The target is a DUF4281 domain-containing protein from Actinomycetes.

Target sequence: MTHTAAEPVLHSPAGAAPLAPLGPTRGRVFAAMNASTAPIWLAMILAPRSRLTRLLVRRSVPLHAGFSVAYTGLLGAGMVRSRTRPDFRDPDVLRSQLVDGDVFLAAWSHYLTFDLLVGQWIWQDALTSGRTARIALFLTWMAGPAGHGWYLGQRWWGSRS

Starting binder sequence: MALLLAALFGGDDEDSKEYIESFLAFLNFLFEDEDDDDLDDEELMTVLRKFLKNVMGFSDDETDVYVEALEEIYEDSKEEKNQ

All structures here, and every gain, loss or lack of change in binding, are computed estimates rather than measurements.

With E34R and L52A, predicted binding is weaker than for the starting binder, which remains the parent. The binder's loop residue Glu34 hydrogen-bonds to target Thr132, whereas arginine finds no stable partner. In helix 3, Ala52 loses leucine's marginal contact with target Leu42, and the binder shifts on the target. Either mutation could be responsible.

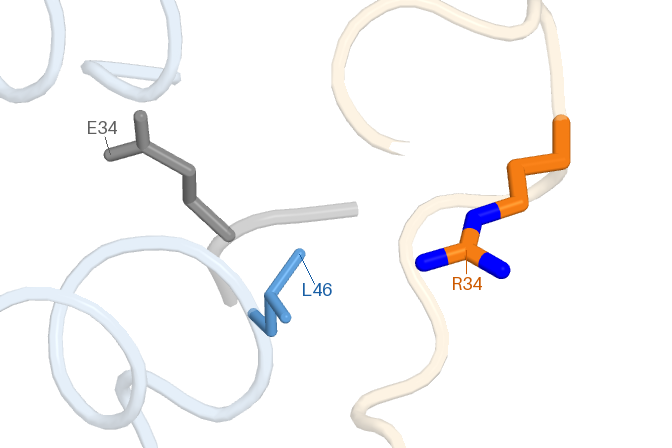
E34R near target Leu46, with the parent overlaid on the new pose, the old side chain in gray, the new in orange and the target in blue. The close-ups each come from a single predicted structure, whose polar contacts are dashed; the discussion ignores those that don't recur across predictions.

The variant carrying L44V and Y74S also comes out behind in the prediction. Binder Leu44 in helix 3 rests against target Leu46, and Tyr74 in helix 4 grazes target Leu46 and Ala47. Neither shorter replacement holds a contact, which probably leaves this nonpolar patch less well covered.

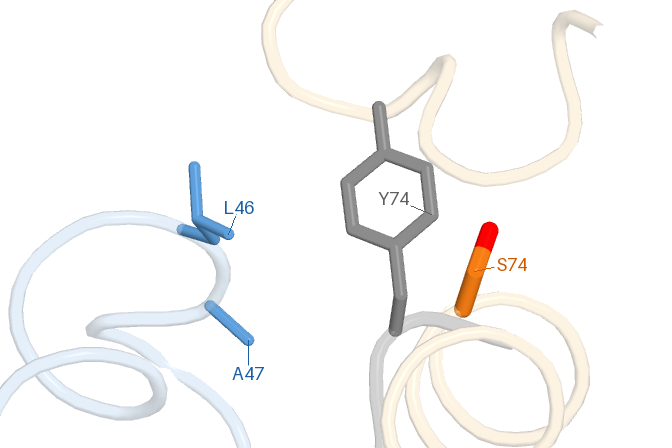
Y74S beside target Leu46 and Ala47.

Pairing F23Y with E34M lowers predicted affinity. In binder helix 2, Tyr23 keeps phenylalanine's contacts with target Phe138 and Met142, though it brings a hydroxyl to a greasy surface. Met34 gives up the hydrogen bond to target Thr132 and only brushes Arg134. The lost bond, the added hydroxyl or both may account for the cost.

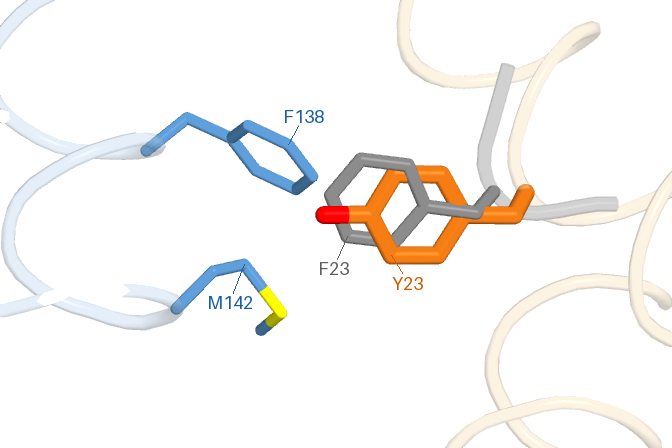
F23Y with target Phe138 and Met142.

Predicted binding is improved by L3Y, F31V and D36N, and this variant becomes the parent. In binder helix 1, Leu3 has no lasting contact, but Tyr3 lies against target Trp108 and Met142 and hydrogen-bonds to Asn34. Tyrosine suits such a mixed site, offering both a ring and a hydroxyl. Binder Val31 keeps target Ile135 but loses Trp150, while Asn36, like aspartate, only skims target Arg134. Tyr3 is the likeliest contributor, although it is not tested alone.

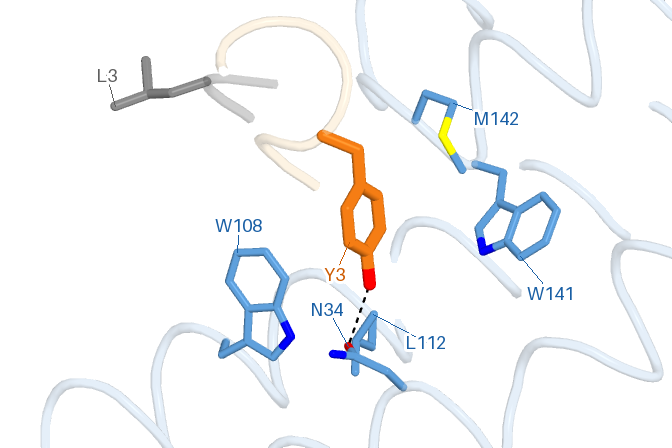
L3Y among target Asn34, Trp108, Leu112, Trp141 and Met142, with the parent overlaid on the new pose.

Adding L30E and E34K makes predicted binding far weaker. In the parent, Leu30 of helix 2 sits against target Ile45 and Phe138, and Glu34 hydrogen-bonds to the backbone of target Arg134. The variant cannot be placed reliably, so its contacts are unknown. Plausibly, a carboxylate is costly on the hydrophobic patch and lysine is a poor neighbor for the target's arginine.

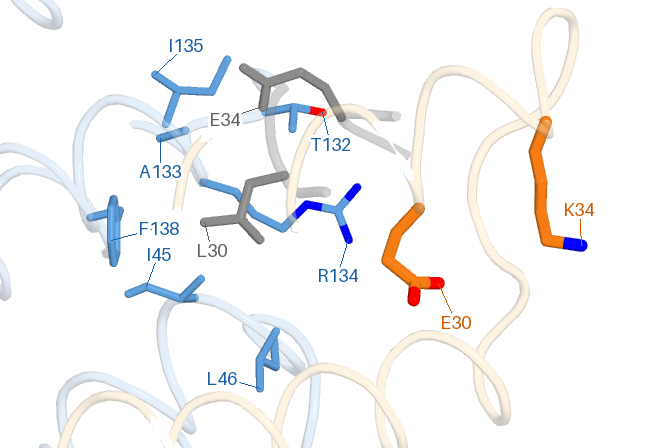
L30E and E34K overlaid on the parent's pose, near target Ile45, Thr132, Arg134 and Phe138.

A variant with I20R and D35G scores below the parent in the prediction. Neither binder position, 20 in helix 2 or 35 in the following loop, holds a target contact before or after, yet the binder adopts a different pose. Direct contacts do not explain the result.

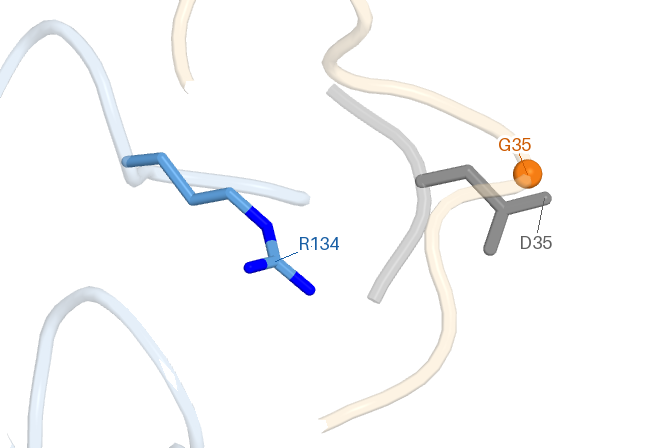
D35G near target Arg134.

Predicted affinity is much lower with A2Q and L27E. Binder Ala2 lightly touches target Trp108 and Met142, and Leu27 in helix 2 leans on target Phe138. Neither replacement keeps these contacts, and the binder docks differently. A charge facing the aromatic ring is a likely cause, though Gln2 may share the blame.

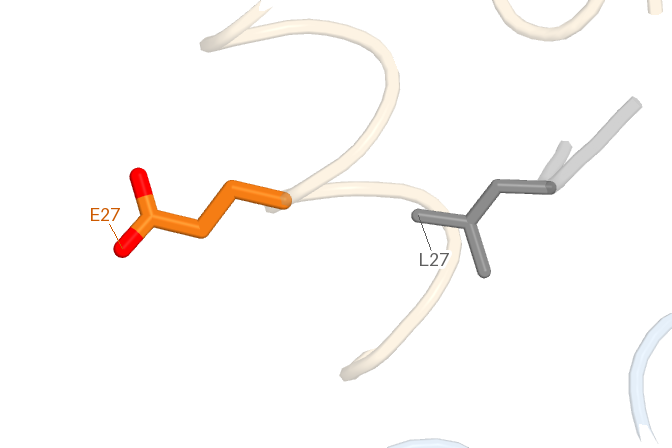
L27E, with the parent overlaid on the new pose and no target residue close enough to show.

M56F and Y74W together reduce predicted binding. In binder helix 3, Phe56 retains methionine's contacts with target Asn34 and Trp141 and adds Met142. Binder Trp74 settles against target Leu46, which tyrosine only grazes. These added contacts do not account for the decline; perhaps the bulkier rings fit less comfortably.

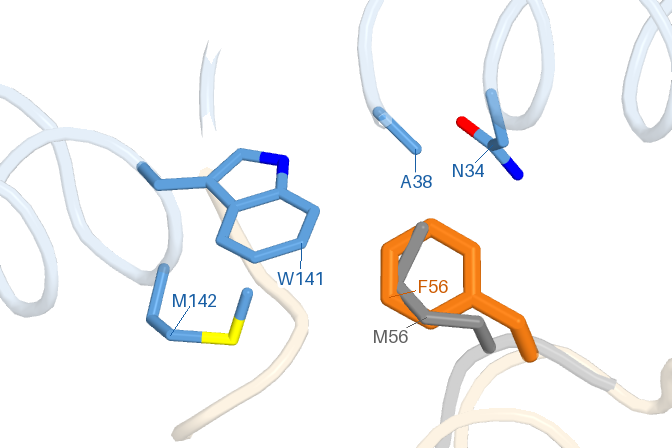
M56F with target Asn34, Ala38, Trp141 and Met142.

With N36E and L39D, predicted binding is essentially unchanged, and the parent is kept. In the binder loop, Asn36 skims target Arg134 and Leu39 lies against it. Neither acidic replacement forms a salt bridge with that arginine or any other stable contact, suggesting that the original contacts contribute little.

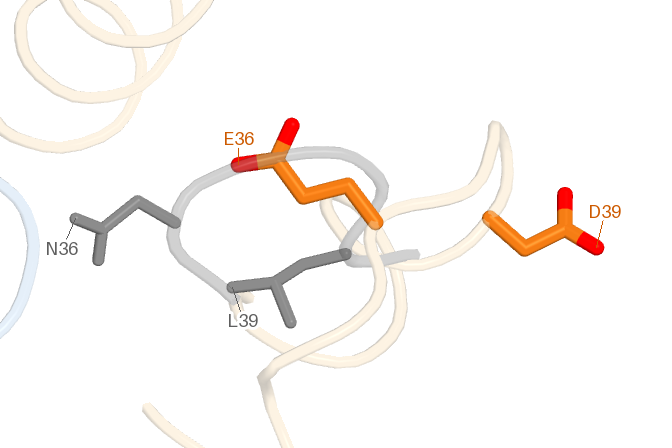
N36E and L39D, with the parent overlaid on the new pose and no target residue close enough to show.

The combination of L52E and L70Y comes out far behind in the prediction. Target Leu42 is in contact with the parent's Leu70 in helix 4 and, marginally, its Leu52. In the variant the pose shifts: Tyr70 meets target Pro39, and Glu52 brushes target Ala35 and Pro39. Binder Phe23 and Leu27 both come off target Phe138. Added charge and bulk on this nonpolar stretch may disturb packing well beyond the mutated sites.

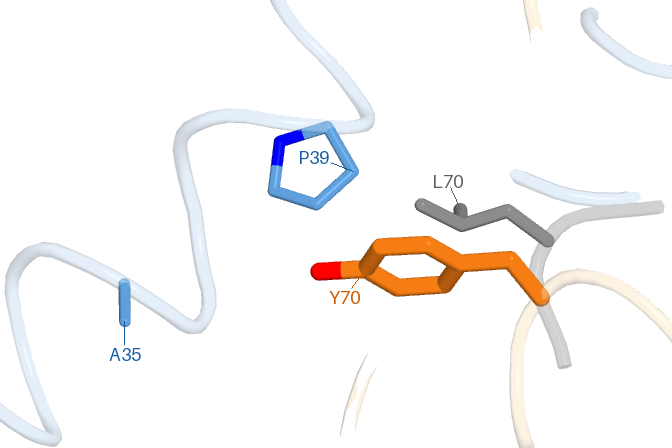
L70Y near target Ala35 and Pro39, with the parent overlaid on the new pose.

M1P with D33N makes predicted binding far stronger, and both mutations pass into the new parent. Binder Met1 contacts only target Ala143, whereas Pro1 nestles against target Trp108, Tyr111 and Leu112 and makes a backbone-to-backbone hydrogen bond with Ala143. Proline's compact, rigid ring generally pairs well with aromatic faces. In helix 2, Asn33 keeps the bond from its backbone to target Arg134, while nearby binder Glu34 and Asp35 gain hydrogen bonds to target Thr132. Both regions may contribute.

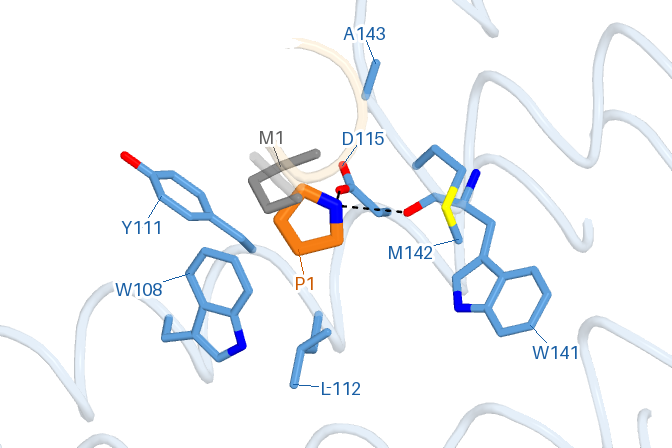
M1P amid target residues including Trp108, Tyr111, Leu112 and Ala143.

Against this parent, L30E, E34I and E80Y sharply reduce predicted binding. Binder Glu30 still meets target Arg134 and Phe138 but loses Ile45. Ile34 gives up glutamate's hydrogen bonds and close fit along target Thr132 to Ile135. Binder position 80, in helix 4, only grazes target Arg51 with either side chain, so the first two mutations are the likelier causes.

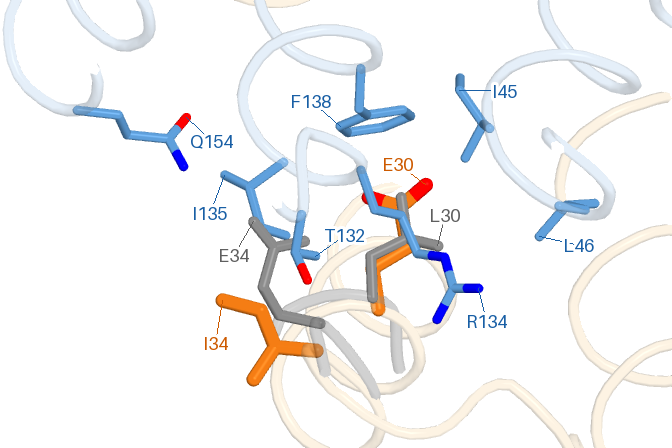
E34I and L30E with target residues including Ile45, Thr132, Arg134, Ile135 and Phe138.

The F51N and M56W variant scores far below the parent in predicted binding. Phe51 in binder helix 3 fits against target Phe138, Trp141 and Met142, while the small, polar asparagine scarcely reaches Phe138. Binder Trp56 keeps target Asn34 and Trp141 and adds Met142. Losing the ring at 51 probably dominates, although bulk at 56 may also hurt.

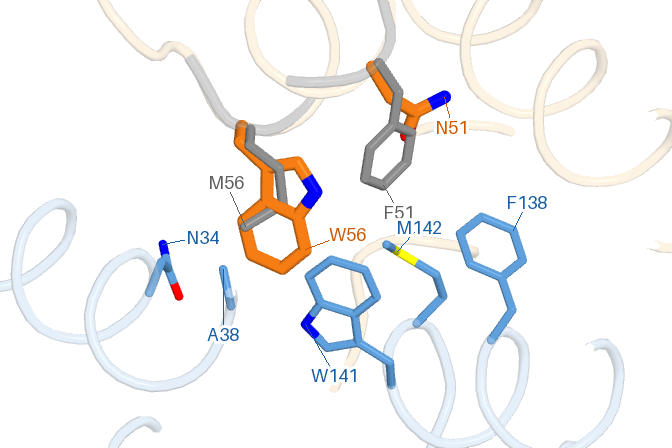
M56W and F51N with target Asn34, Ala38, Phe138, Trp141 and Met142.

Predicted affinity stays about level with L39F and Y74H, so neither is carried forward. Binder Phe39 keeps leucine's contact with target Arg134 and also reaches Leu46. His74 loses the hydrogen bond that Tyr74 makes to the backbone of target Leu46 in this parent. The effects may cancel, or both may be small.

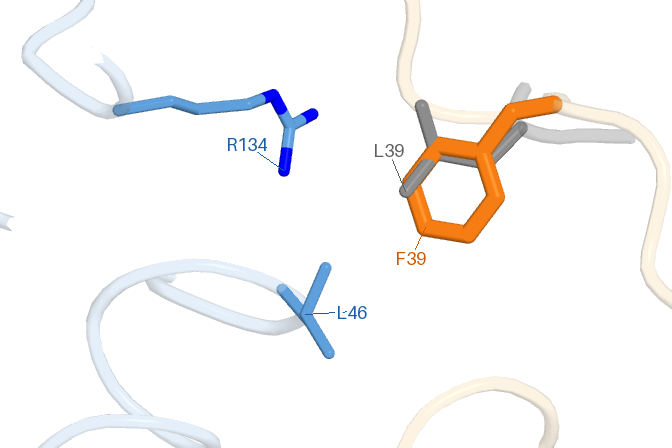
L39F beside target Leu46 and Arg134.

P1L and E34Y give weaker predicted binding. Binder Leu1 holds neither proline's contacts with target Trp108, Tyr111 and Leu112 nor its backbone bond to Ala143, suggesting that hydrophobicity alone is not enough here. Binder Tyr34 rests on target Thr132 but lacks glutamate's hydrogen bonds. The two losses cannot be separated.

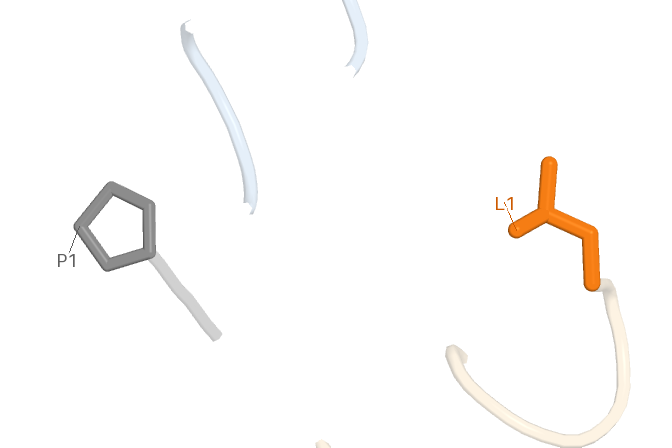
P1L, with the parent overlaid on the new pose and no target residue close enough to show.

With Y66L and Y74F, the variant comes out ahead in the prediction and becomes the parent. In binder helix 4, Leu66 forgoes tyrosine's hydrogen bond to the backbone of target Ala35 but still covers Ala38, Pro39 and Leu42. Phe74 trades a hydrogen bond to the backbone of target Leu46 for nonpolar contact with Leu46 and Ala47. On this hydrophobic surface, the hydroxyls' bonds may not repay the cost of shedding water, though neither mutation is tested alone.

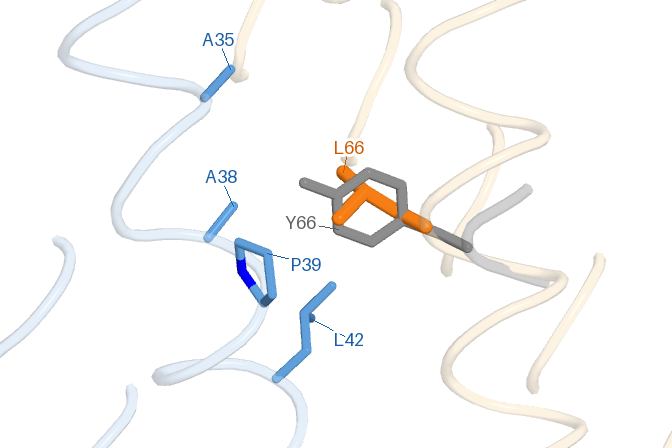
Y66L with target Ala35, Ala38, Pro39 and Leu42.

This variant is the best overall, with predicted binding far stronger than at the start. It carries M1P, L3Y, F31V, D33N, D36N, Y66L and Y74F.

Final binder sequence: PAYLLAALFGGDDEDSKEYIESFLAFLNFLVENEDNDDLDDEELMTVLRKFLKNVMGFSDDETDVLVEALEEIFEDSKEEKNQ

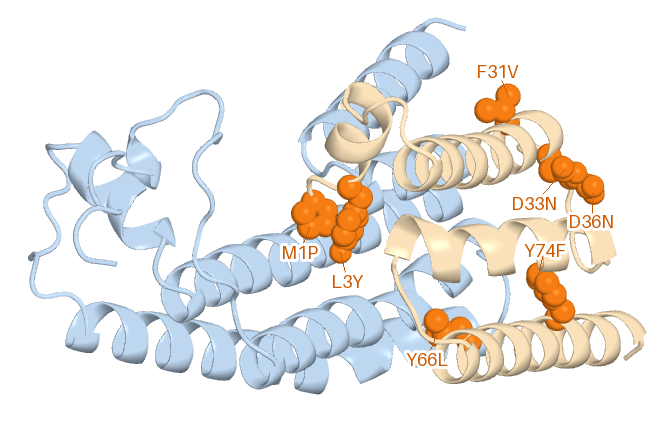
The final complex, with the target in pale blue, the binder in pale orange and side chains that differ from the start as orange spheres.

For this target, the predictions favor a broad hydrophobic face with a few well-placed polar contacts, although each position's role is inferred from mutations made in combination. At the binder's N-terminus, they favor proline at 1 against target Trp108, Tyr111 and Leu112, and tyrosine at 3 reaching target Asn34, Trp108 and Met142. Around target Phe138, they favor the binder's aromatic Phe23 and Phe51 and aliphatic Leu27 and Leu30. The target stretch from Ala38 to Ala47 is best matched by nonpolar binder residues: Leu44, Leu66, Leu70 and Phe74. Glutamate is preferred at binder position 34, beside target Thr132 and Arg134, since every variant replacing it falls behind. Binder positions 36 and 39 appear more tolerant.

The predictions argue against acidic side chains at binder positions 27 and 30, a small polar residue at 51, and charge at 52 combined with bulk at 70. They also disfavor shortening 44 and 74 together, and variants with aromatic rings at 56 lose ground even though those rings add contacts.